The target is alanine–tRNA ligase from a marine sediment metagenome, possibly a single domain of the enzyme.

Target sequence: MTDLIRDRLKSVVVVLGTVYENKPVFLAAVTPDLTARGYNAGEIVKRVAEVAGGGGGGKAGLAQAGGKHKDKLDEALRLVRKLV

Starting antibody Fv, numbered sequentially along each chain: VH: EVQLVESGAEVKKPGASVKVSCKASGYTSYFKTYTWVRQAPGQGLEWMGWIVETIDMTNYAQRLQGRVTMTTDTSTSTAYMELRSLRSDDTAVYYCARRGFGSDGSFTDFFDPWGQGTLVTVSS VL: DIQMTQSPSSLSASVGDRVTITCRASQSVDNGLNWYQQKPGKAPKLLISAASNLASGVPSRFSGSGSGTDFTLTISSLQPDDFATYYCQQTYSFYDTFGQGTKLEIK

The two are predicted to dock like this:
């Protein structure tokens, strides 16, 4: 149901996804050191949610999005590995 | 519907610590992200920081780095904010709030609902 | 940090007036701007998210507009229940920041 993706102990990009109220929902969190290097939780979660027919955003360190197609949840989360 | 109930008012001396609790009930969001905001008497709102319960990840306002710790207890649905080395200018109402996010593809987040507030008075 | 500046700091108005409060960001926040209403002794209440999205249960006389750096909260016909302090908040940057507030008083 919920997936966690972490960079090895130095810096962290975390993306979580699940089906809630019959829709996929996503959360991304990025540590301050990575946001200083240009990583953006809002951009990550937007790309992930677009796979599931949705959109979203937020700030560089924390963002959430939703989709429309719950059957796309796993495909959307697999994209995260290509983005980090 | 979601409700946030905070612990009662506290009176502290300079140099002490305070830990305010925020108990959530009726929570319908899967991700539980809490934020803390304070308001000194007659002043505006000052953001203090946030915590994402699921990953225990925090972010604090720079002015409070080193003095504030935010935690959660999932078994009791409670968030905590501890402020150490209190000074008289830490006298304020301390609010917890849930971070919500738009459900229609919007790019913003917001604070809703809010706790009722906890008055912390720091006086010698 | 992105600084948020509200104008005016206070204003007096009569029931039925059209009221406009502005908020300016020191750099672009896209549509990452919210408006809150706060009455004395009470917690803030969300009015508008994402610059223009009316929160559930908020009367339609409230509206928000703008993007980037300049934002406006409008009350089309002021009601007695609307006398309060209003805050804008940006959520675009790594830190959240609030404007200094606008106190709306009865004339």
């Amino acid at each position: 149901m919920t997936d966690l993706i972490r960079d090895r102990l130095k810096s962290v990009v975390v993306v979580l996804g699940t089906v809630y109220e019959n829709k996929p929902v996503f959360l991304a969190a990025v540590t301050p050191d990575l946001t200083a290097r240009g990583y953006n939780a809002g951009e990550i979660v937007k790309r992930v949610a677009e796979v599931a027919g949705g959109g979203g955003g937020g700030k560089a360190g924390l963002a959430q999005a939703g989709g429309k197609h719950k059957d796309k949840l796993d495909e959307a989360l697999r994209l995260v590995r290509k983005l980090v | 519907e979601v409700q946030l109930v905070e612990s009662g008012a506290e009176v502290k001396k300079p140099g002490a610590s305070v830990k305010v609790s925020c108990k959530a009930s009726g929570y319908t969001s899967y991700f539980k992200t809490y934020t803390w905001v304070r308001q000194a008497p007659g002043q505006g709102l000052e953001w203090m920081g946030w915590i994402v319960e699921t990953i225990d990840m925090t972010n604090y306002a720079q002015r409070l780095q080193g003095r504030v710790t935010m935690t959660t207890d999932t078994s009791t649905s409670t968030a905590y904010m501890e402020l150490r080395s209190l000074r008289s200018d830490d006298t304020a109402v301390y609010y917890c709030a849930r971070r919500g996010f738009g459900s229609d593809g919007s790019f913003t987040d917001f604070f809703d609902p809010w706790g009722q507030g906890t008055l912390v008075t720091v006086s010698s | 940090d992105i600084q948020m500046t509200q104008s005016p700091s206070s204003l007096s108005a009569s029931v039925g007036d059209r009221v406009t409060i502005t908020c300016r960001a020191s750099q672009s926040v896209d549509n990452g701007l919210n408006w809150y209403q706060q009455k004395p002794g009470k917690a803030p209440k969300l009015l508008i998210s994402a610059a223009s999205n009316l929160a559930s249960g908020v009367p339609s006389r409230f509206s928000g507009s703008g993007s980037g750096t300049d934002f406006t909260l409008t009350i089309s016909s002021l009601q007695p229940d609307d006398f309060a302090t209003y805050y804008c908040q940006q959520t675009y940057s790594f830190y959240d920041t609030f404007g200094q507030g606008t106190k709306l008083e009865i004339k």

All structures and binding effects here are computed estimates that only experiments could confirm.

## Trial 1: heavy-chain 30

After heavy-chain Y30P, predicted affinity for the target is higher. Proline in CDR-H1 keeps tyrosine's contacts with target Thr18 and Tyr20. Heavy-chain Thr28 adds a hydrogen bond to Tyr20, Phe31 reaches Thr18, and Ile55 gains a backbone hydrogen bond to target Arg6. Proline restricts the backbone, which may help position its neighbors. This variant becomes the parent, the best design so far and the base for further replacements.

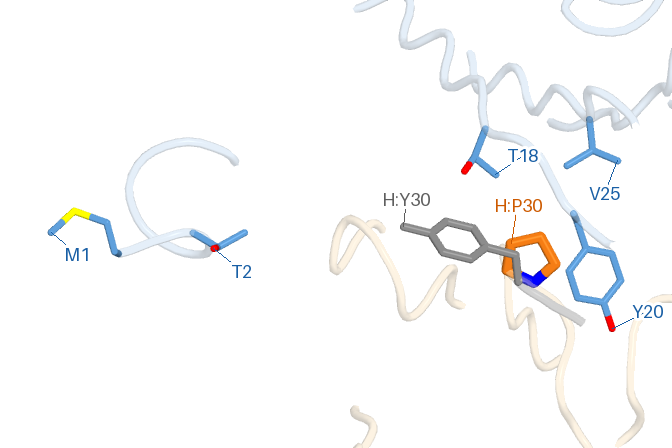
Heavy-chain Y30P near target Thr18, Tyr20 and Val25, with the old side chain gray, the new one orange and target residues blue. Throughout, dashed lines are the polar contacts of just the one model drawn; the discussion ignores those that don't recur across predictions.

## Trial 2: heavy-chain 105

Modelled binding by the heavy-chain G105E variant resembles that of the parent. The CDR-H3 glycine only grazes target Gly55, Gly56 and Gly66. Glutamate rests against Gly54 but finds no charged partner. Heavy-chain Phe107 picks up target Gly55, while the Ile55 bond to target Arg6 disappears. The parent is kept.

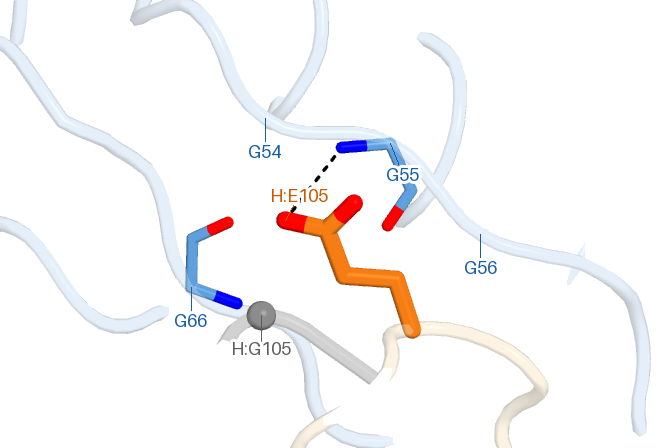
Heavy-chain G105E by target Gly54, Gly55, Gly56 and Gly66, with the old binder overlaid on the new pose.

## Trial 3: light-chain 93

With S93F on the light chain, computed affinity decreases relative to the parent. Serine in CDR-L3 brushes target Lys59 and Ala60, and phenylalanine brushes only Lys59. Light-chain Phe94 loses target Gly61, and heavy-chain Phe31 and Ile55 lose Thr18 and Arg6, respectively. The ring may disturb the fit without finding a surface to cover. It is not retained.

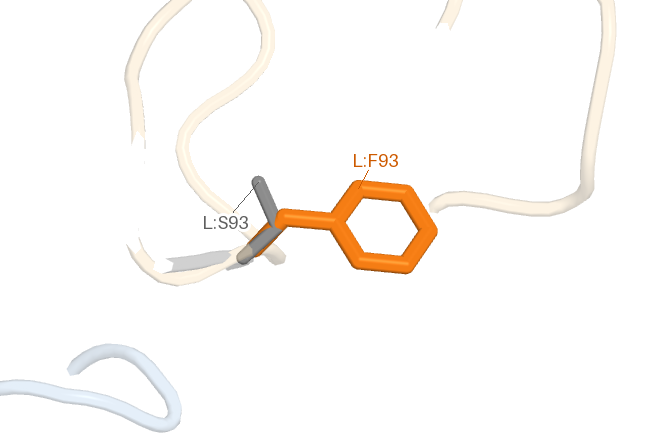
Light-chain S93F, with no target residue close enough to be drawn.

## Trial 4: heavy-chain 57 and light-chain 93

After heavy-chain M57P and light-chain S93F, the expected affinity is lower than the parent's. Met57 in CDR-H2 lies against target Ala29 and Thr31, whereas proline makes no lasting contact. Phe93 again only skims target Lys59, and heavy-chain Pro30 gains target Val25. Losing methionine's reach plausibly hurts, but S93F is unfavorable alone, so proline's share is unclear. Neither is kept.

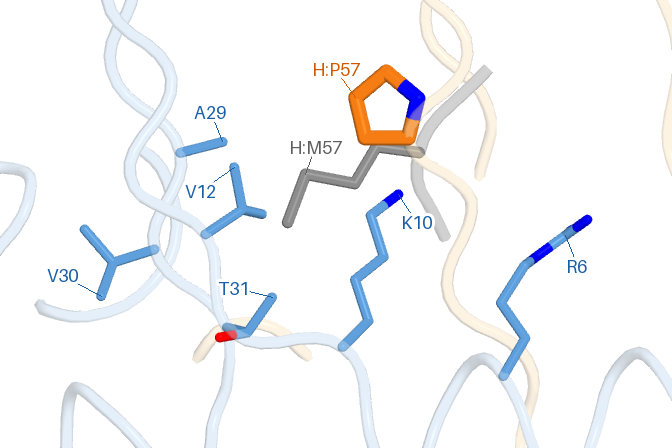
Heavy-chain M57P near target Val12, Ala29, Val30 and Thr31.

## Trial 5: heavy-chain 57 and 107

Predicted binding by the heavy-chain M57D/F107I variant trails that of the parent. Aspartate gives up methionine's hold on target Ala29 and Thr31, leaving a faint contact with Ala29. In CDR-H3, isoleucine meets target Gly57 where phenylalanine met Gly56. A short, charged group probably suits the first site poorly, and a branched one may cover exposed backbone less well than a flat ring. Either could be responsible, and both are dropped.

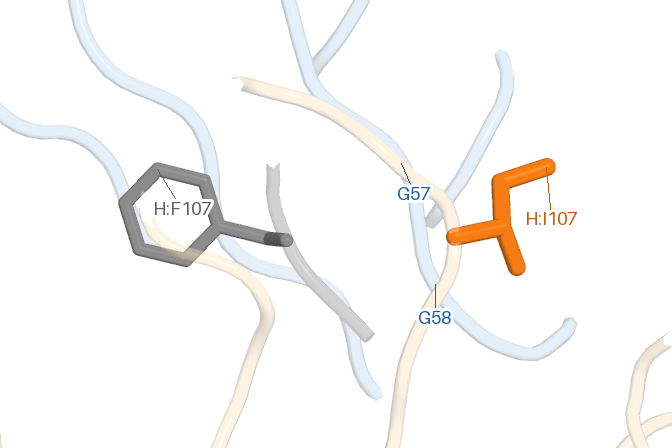
Heavy-chain F107I by target Gly57 and Gly58, with the old binder overlaid on the new pose.

## Trial 6: heavy-chain 30

With P30L on the heavy chain, computed affinity falls far below the parent's. Proline sits against target Thr18 and Tyr20, but the leucine variant cannot be placed reliably, so its contacts are unknown. Lost rigidity alone is an incomplete explanation, since the starting tyrosine also lacks proline's constraint. Pro30 stays.

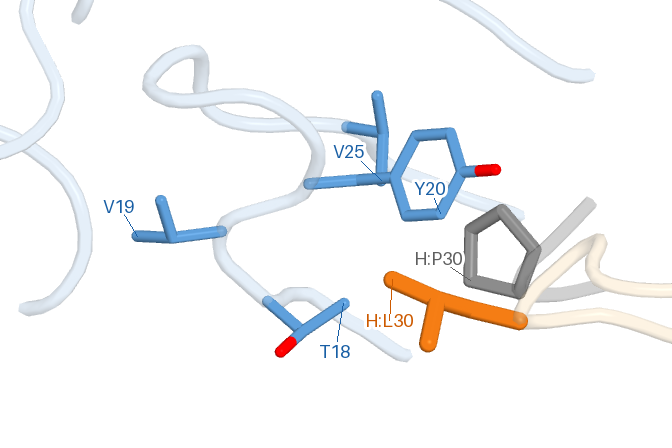
Heavy-chain P30L with target Thr18, Val19, Tyr20 and Val25.

## Trial 7: heavy-chain 56

After heavy-chain D56G, predicted affinity is about the same. The CDR-H2 aspartate has only a marginal contact with target Arg6, and glycine has no steady partner. Heavy-chain Val52 loses target Leu62, and Ile55 loses its Arg6 bond. That bond also disappears with the neutral G105E, so it seems to matter little. The parent is unchanged.

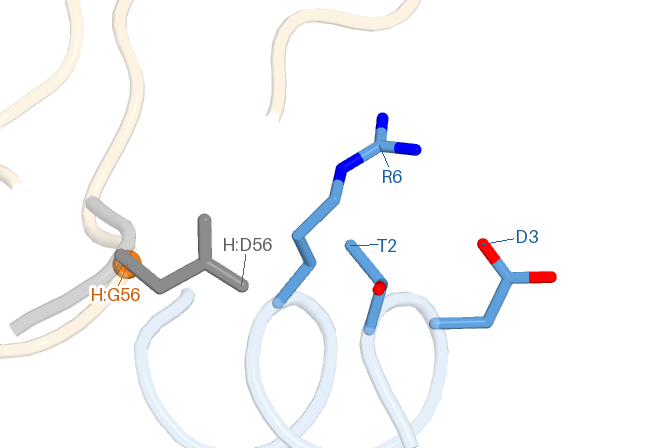
Heavy-chain D56G near target Thr2, Asp3 and Arg6.

## Trial 8: light-chain 94

Modelled binding by the light-chain F94D variant far surpasses that of the parent. The CDR-L3 phenylalanine lies against target Thr31, Pro32, Thr35 and Gly61. Aspartate trades that coverage for a hydrogen bond to the Gly61 backbone. Heavy-chain Asp109 gains a salt bridge with target Lys59 and Phe107 reaches Gly55, although Thr28 and Ile55 lose backbone hydrogen bonds. A small hydrogen-bond acceptor apparently suits this target loop better than a ring, perhaps helped by the nearby lysine's positive charge. The variant becomes the parent.

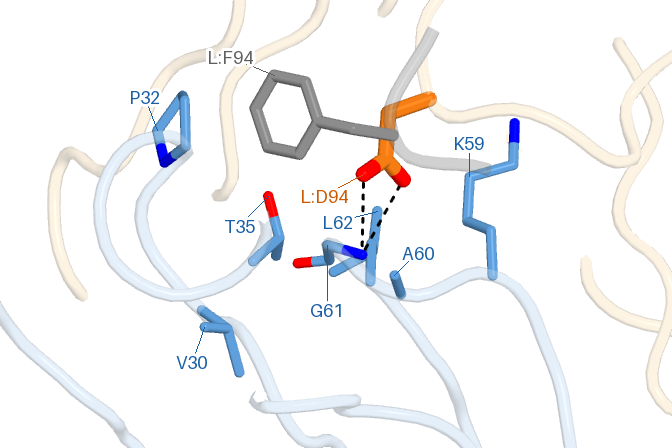
Light-chain F94D with target Pro32, Thr35, Lys59, Ala60 and Gly61.

## Trial 9: heavy-chain 107 and light-chain 96

With heavy-chain F107D and light-chain D96S, expected affinity decreases relative to the parent. Phe107 covers target Gly55, Gly56 and Gly57, whereas aspartate contacts Ala63 instead. In CDR-L3, serine cannot maintain Asp96's salt bridge to target Lys59, and light-chain Thr91 and Ser93 lose their hydrogen bonds to that lysine. Both the uncovered glycines and the reduced polar network are plausible costs, but they cannot be separated. Neither replacement is kept.

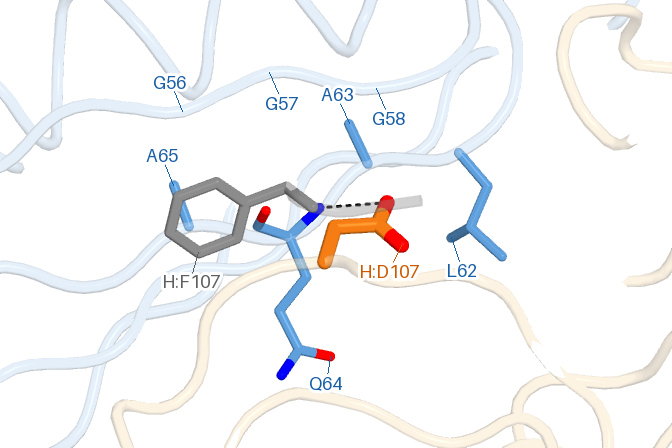
Heavy-chain F107D near target Gly56, Gly57, Gly58 and Ala63.

## Trial 10: heavy-chain 29 and light-chain 94

After heavy-chain S29R and light-chain D94M, predicted affinity is much lower. Arginine in CDR-H1 leans against target Tyr20, which serine only grazes. Methionine contacts target Pro32, Thr35 and Gly61 but lacks aspartate's hydrogen bond. Target Lys59 loses its links to heavy-chain Asp109 and light-chain Thr91. This resembles a reversal of F94D, which points toward methionine, though arginine is not tested alone. The parent stands.

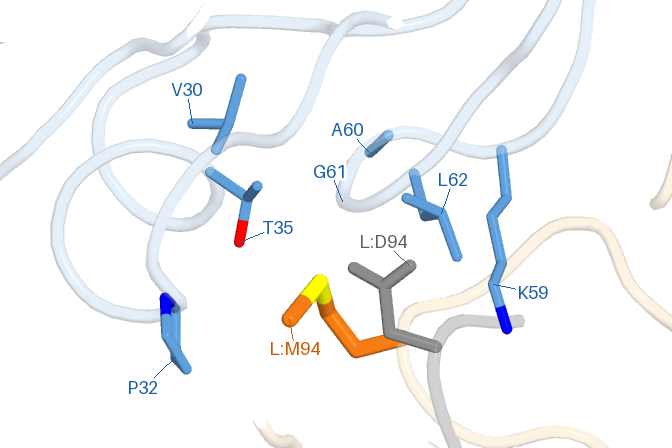
Light-chain D94M with target Pro32, Thr35, Lys59 and Gly61.

## Trial 11: heavy-chain 31 and 99

Computed binding by the heavy-chain F31L/R99W variant trails that of the parent. Phe31 in CDR-H1 spans target Leu16 to Thr18 and Val25 to Leu27, and the smaller leucine misses Gly17 and Leu27. In CDR-H3, tryptophan removes a positive charge near target Lys59 and extends arginine's Leu62 contact to Ala63 and Gln64. Light-chain Thr91 loses its bond to Lys59. Poorer coverage at 31 or excess bulk at 99 may outweigh the charge relief. Both are discarded.

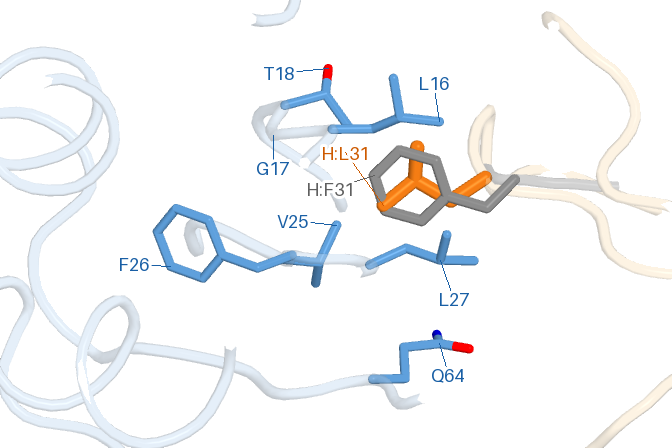
Heavy-chain F31L against target Leu16, Gly17, Thr18, Val25, Phe26 and Leu27.

## Trial 12: heavy-chain 33 and 99

With T33V and R99I on the heavy chain, modelled affinity increases relative to the parent. Valine in CDR-H1, like threonine, sits at the edge of target Leu27 and Leu62. Isoleucine touches Leu62 more lightly than arginine but places no positive charge beside target Lys59. Heavy-chain Val52 and Phe101 gain target Leu27, while Pro30, Val52 and Ile55 lose Thr18, Leu62 and Leu16, respectively. Removing repulsion without adding bulk may help, as may shedding a hydroxyl near the leucines. Neither effect is isolated, and both replacements enter the parent.

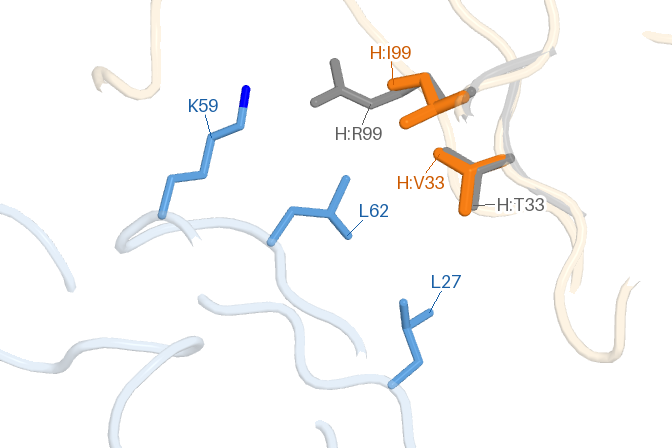
Heavy-chain R99I and T33V with target Leu27, Lys59 and Leu62.

## Trial 13: light-chain 94

After light-chain D94Y, the expected affinity is far lower. Aspartate contacts target Ala60 and hydrogen-bonds to the Gly61 backbone. Tyrosine loses that bond and spreads over Thr31, Pro32, Thr35 and Gly61, as phenylalanine did. Light-chain Tyr92 gains a backbone hydrogen bond with Ala60, but heavy-chain Val52 and Phe101 lose target Leu27. This single replacement supports the inference that aspartate's polar bond is worth more here than broad contact. Asp94 stays.

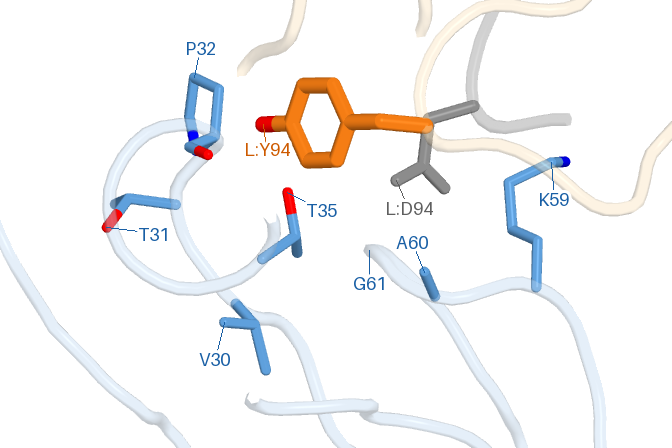
Light-chain D94Y with target Thr31, Pro32, Thr35, Ala60 and Gly61.

## Trial 14: heavy-chain 31 and 109

Predicted binding by the heavy-chain F31D/D109E variant falls short of the parent's. Aspartate abandons the ring's broad contact with the target strands around Leu16 and Val25, only brushing Gln64. Glutamate in CDR-H3 preserves the salt bridge to target Lys59 and also rests against it. Heavy-chain Val33 moves closer to target Leu27 and Leu62. The uncovered hydrophobic patch is the likelier cost, though the pairing leaves this unproven. Neither is retained.

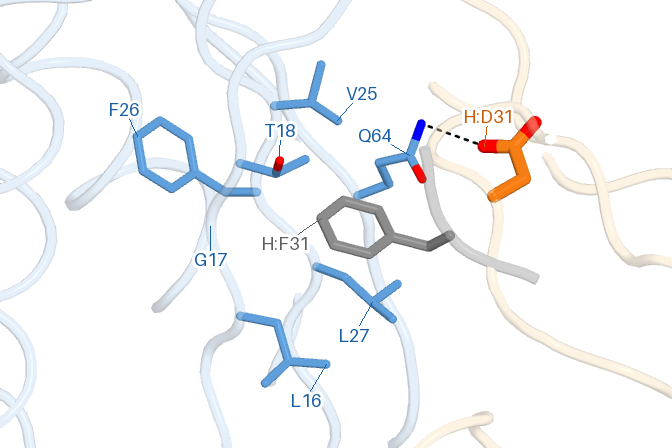
Heavy-chain F31D near target Leu16, Thr18, Val25, Leu27 and Gln64.

## Trial 15: heavy-chain 101

With F101L on the heavy chain, computed affinity decreases relative to the parent. The CDR-H3 phenylalanine reaches target Leu27, Leu62, Ala63 and Gln64, while leucine keeps only Gln64. Both are hydrophobic, so the ring's size and shape probably matter. Phe101 stays.

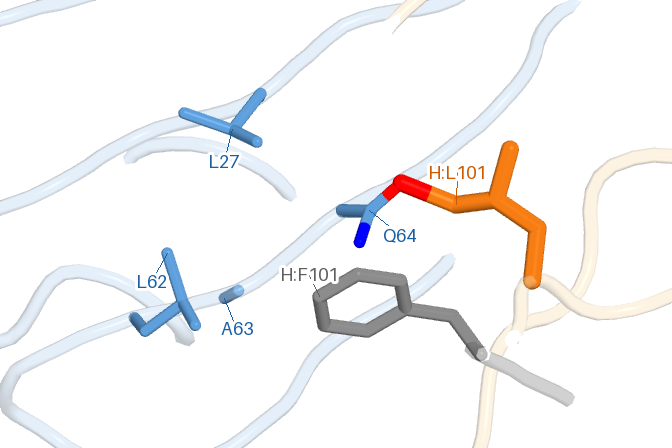
Heavy-chain F101L with target Leu27, Leu62, Ala63 and Gln64.

## The resulting design

The best design comes from trial 12 and carries heavy-chain Y30P, T33V and R99I with light-chain F94D. Its interface is modelled confidently, and its predicted binding is far better than that of the starting design.

Final sequence: VH: EVQLVESGAEVKKPGASVKVSCKASGYTSPFKVYTWVRQAPGQGLEWMGWIVETIDMTNYAQRLQGRVTMTTDTSTSTAYMELRSLRSDDTAVYYCARIGFGSDGSFTDFFDPWGQGTLVTVSS VL: DIQMTQSPSSLSASVGDRVTITCRASQSVDNGLNWYQQKPGKAPKLLISAASNLASGVPSRFSGSGSGTDFTLTISSLQPDDFATYYCQQTYSDYDTFGQGTKLEIK

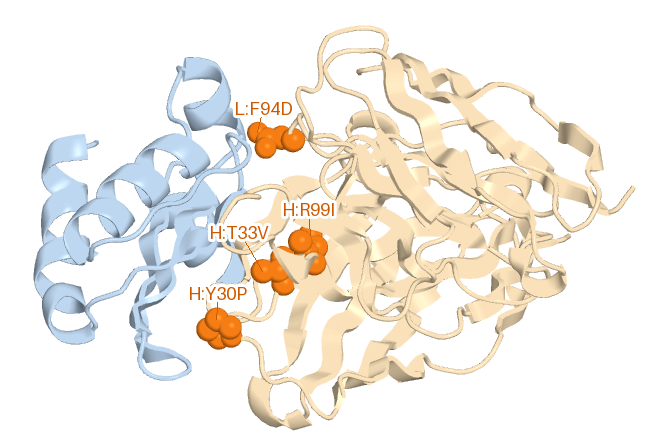
The whole final complex, with the target pale blue, the binder pale orange and side chains that differ from the start as orange spheres.

## What the target wants

On the target's hydrophobic strands, the predictions favor broad nonpolar side chains. Heavy-chain Phe101 spans target Leu27 and Leu62 to Gln64, where leucine falls short. Heavy-chain Phe31 covers the Leu16 and Val25 strands, Met57 reaches Val12 and Ala29 to Thr31, and Phe107 lies over the loop from Gly55 to Gly57, though these are only replaced in pairs of changes. Beside target Tyr20, proline is preferred at heavy-chain 30 over tyrosine and especially leucine.

Around target Lys59 to Gly61, the predictions favor acidic partners. Light-chain Asp94 bonds to the Gly61 backbone, while light-chain Asp96 and heavy-chain Asp109 form salt bridges with Lys59. Heavy-chain Ile99 and Val33 are favored as a pair, keeping positive charge away from that lysine and nonpolar groups beside the target's leucines.

The predictions argue against bulky side chains at light-chain 93 and 94 and, more tentatively, against smaller or charged substitutes for the heavy-chain phenylalanines and Met57. The replacements tried at heavy-chain 56 and 105 make little computed difference.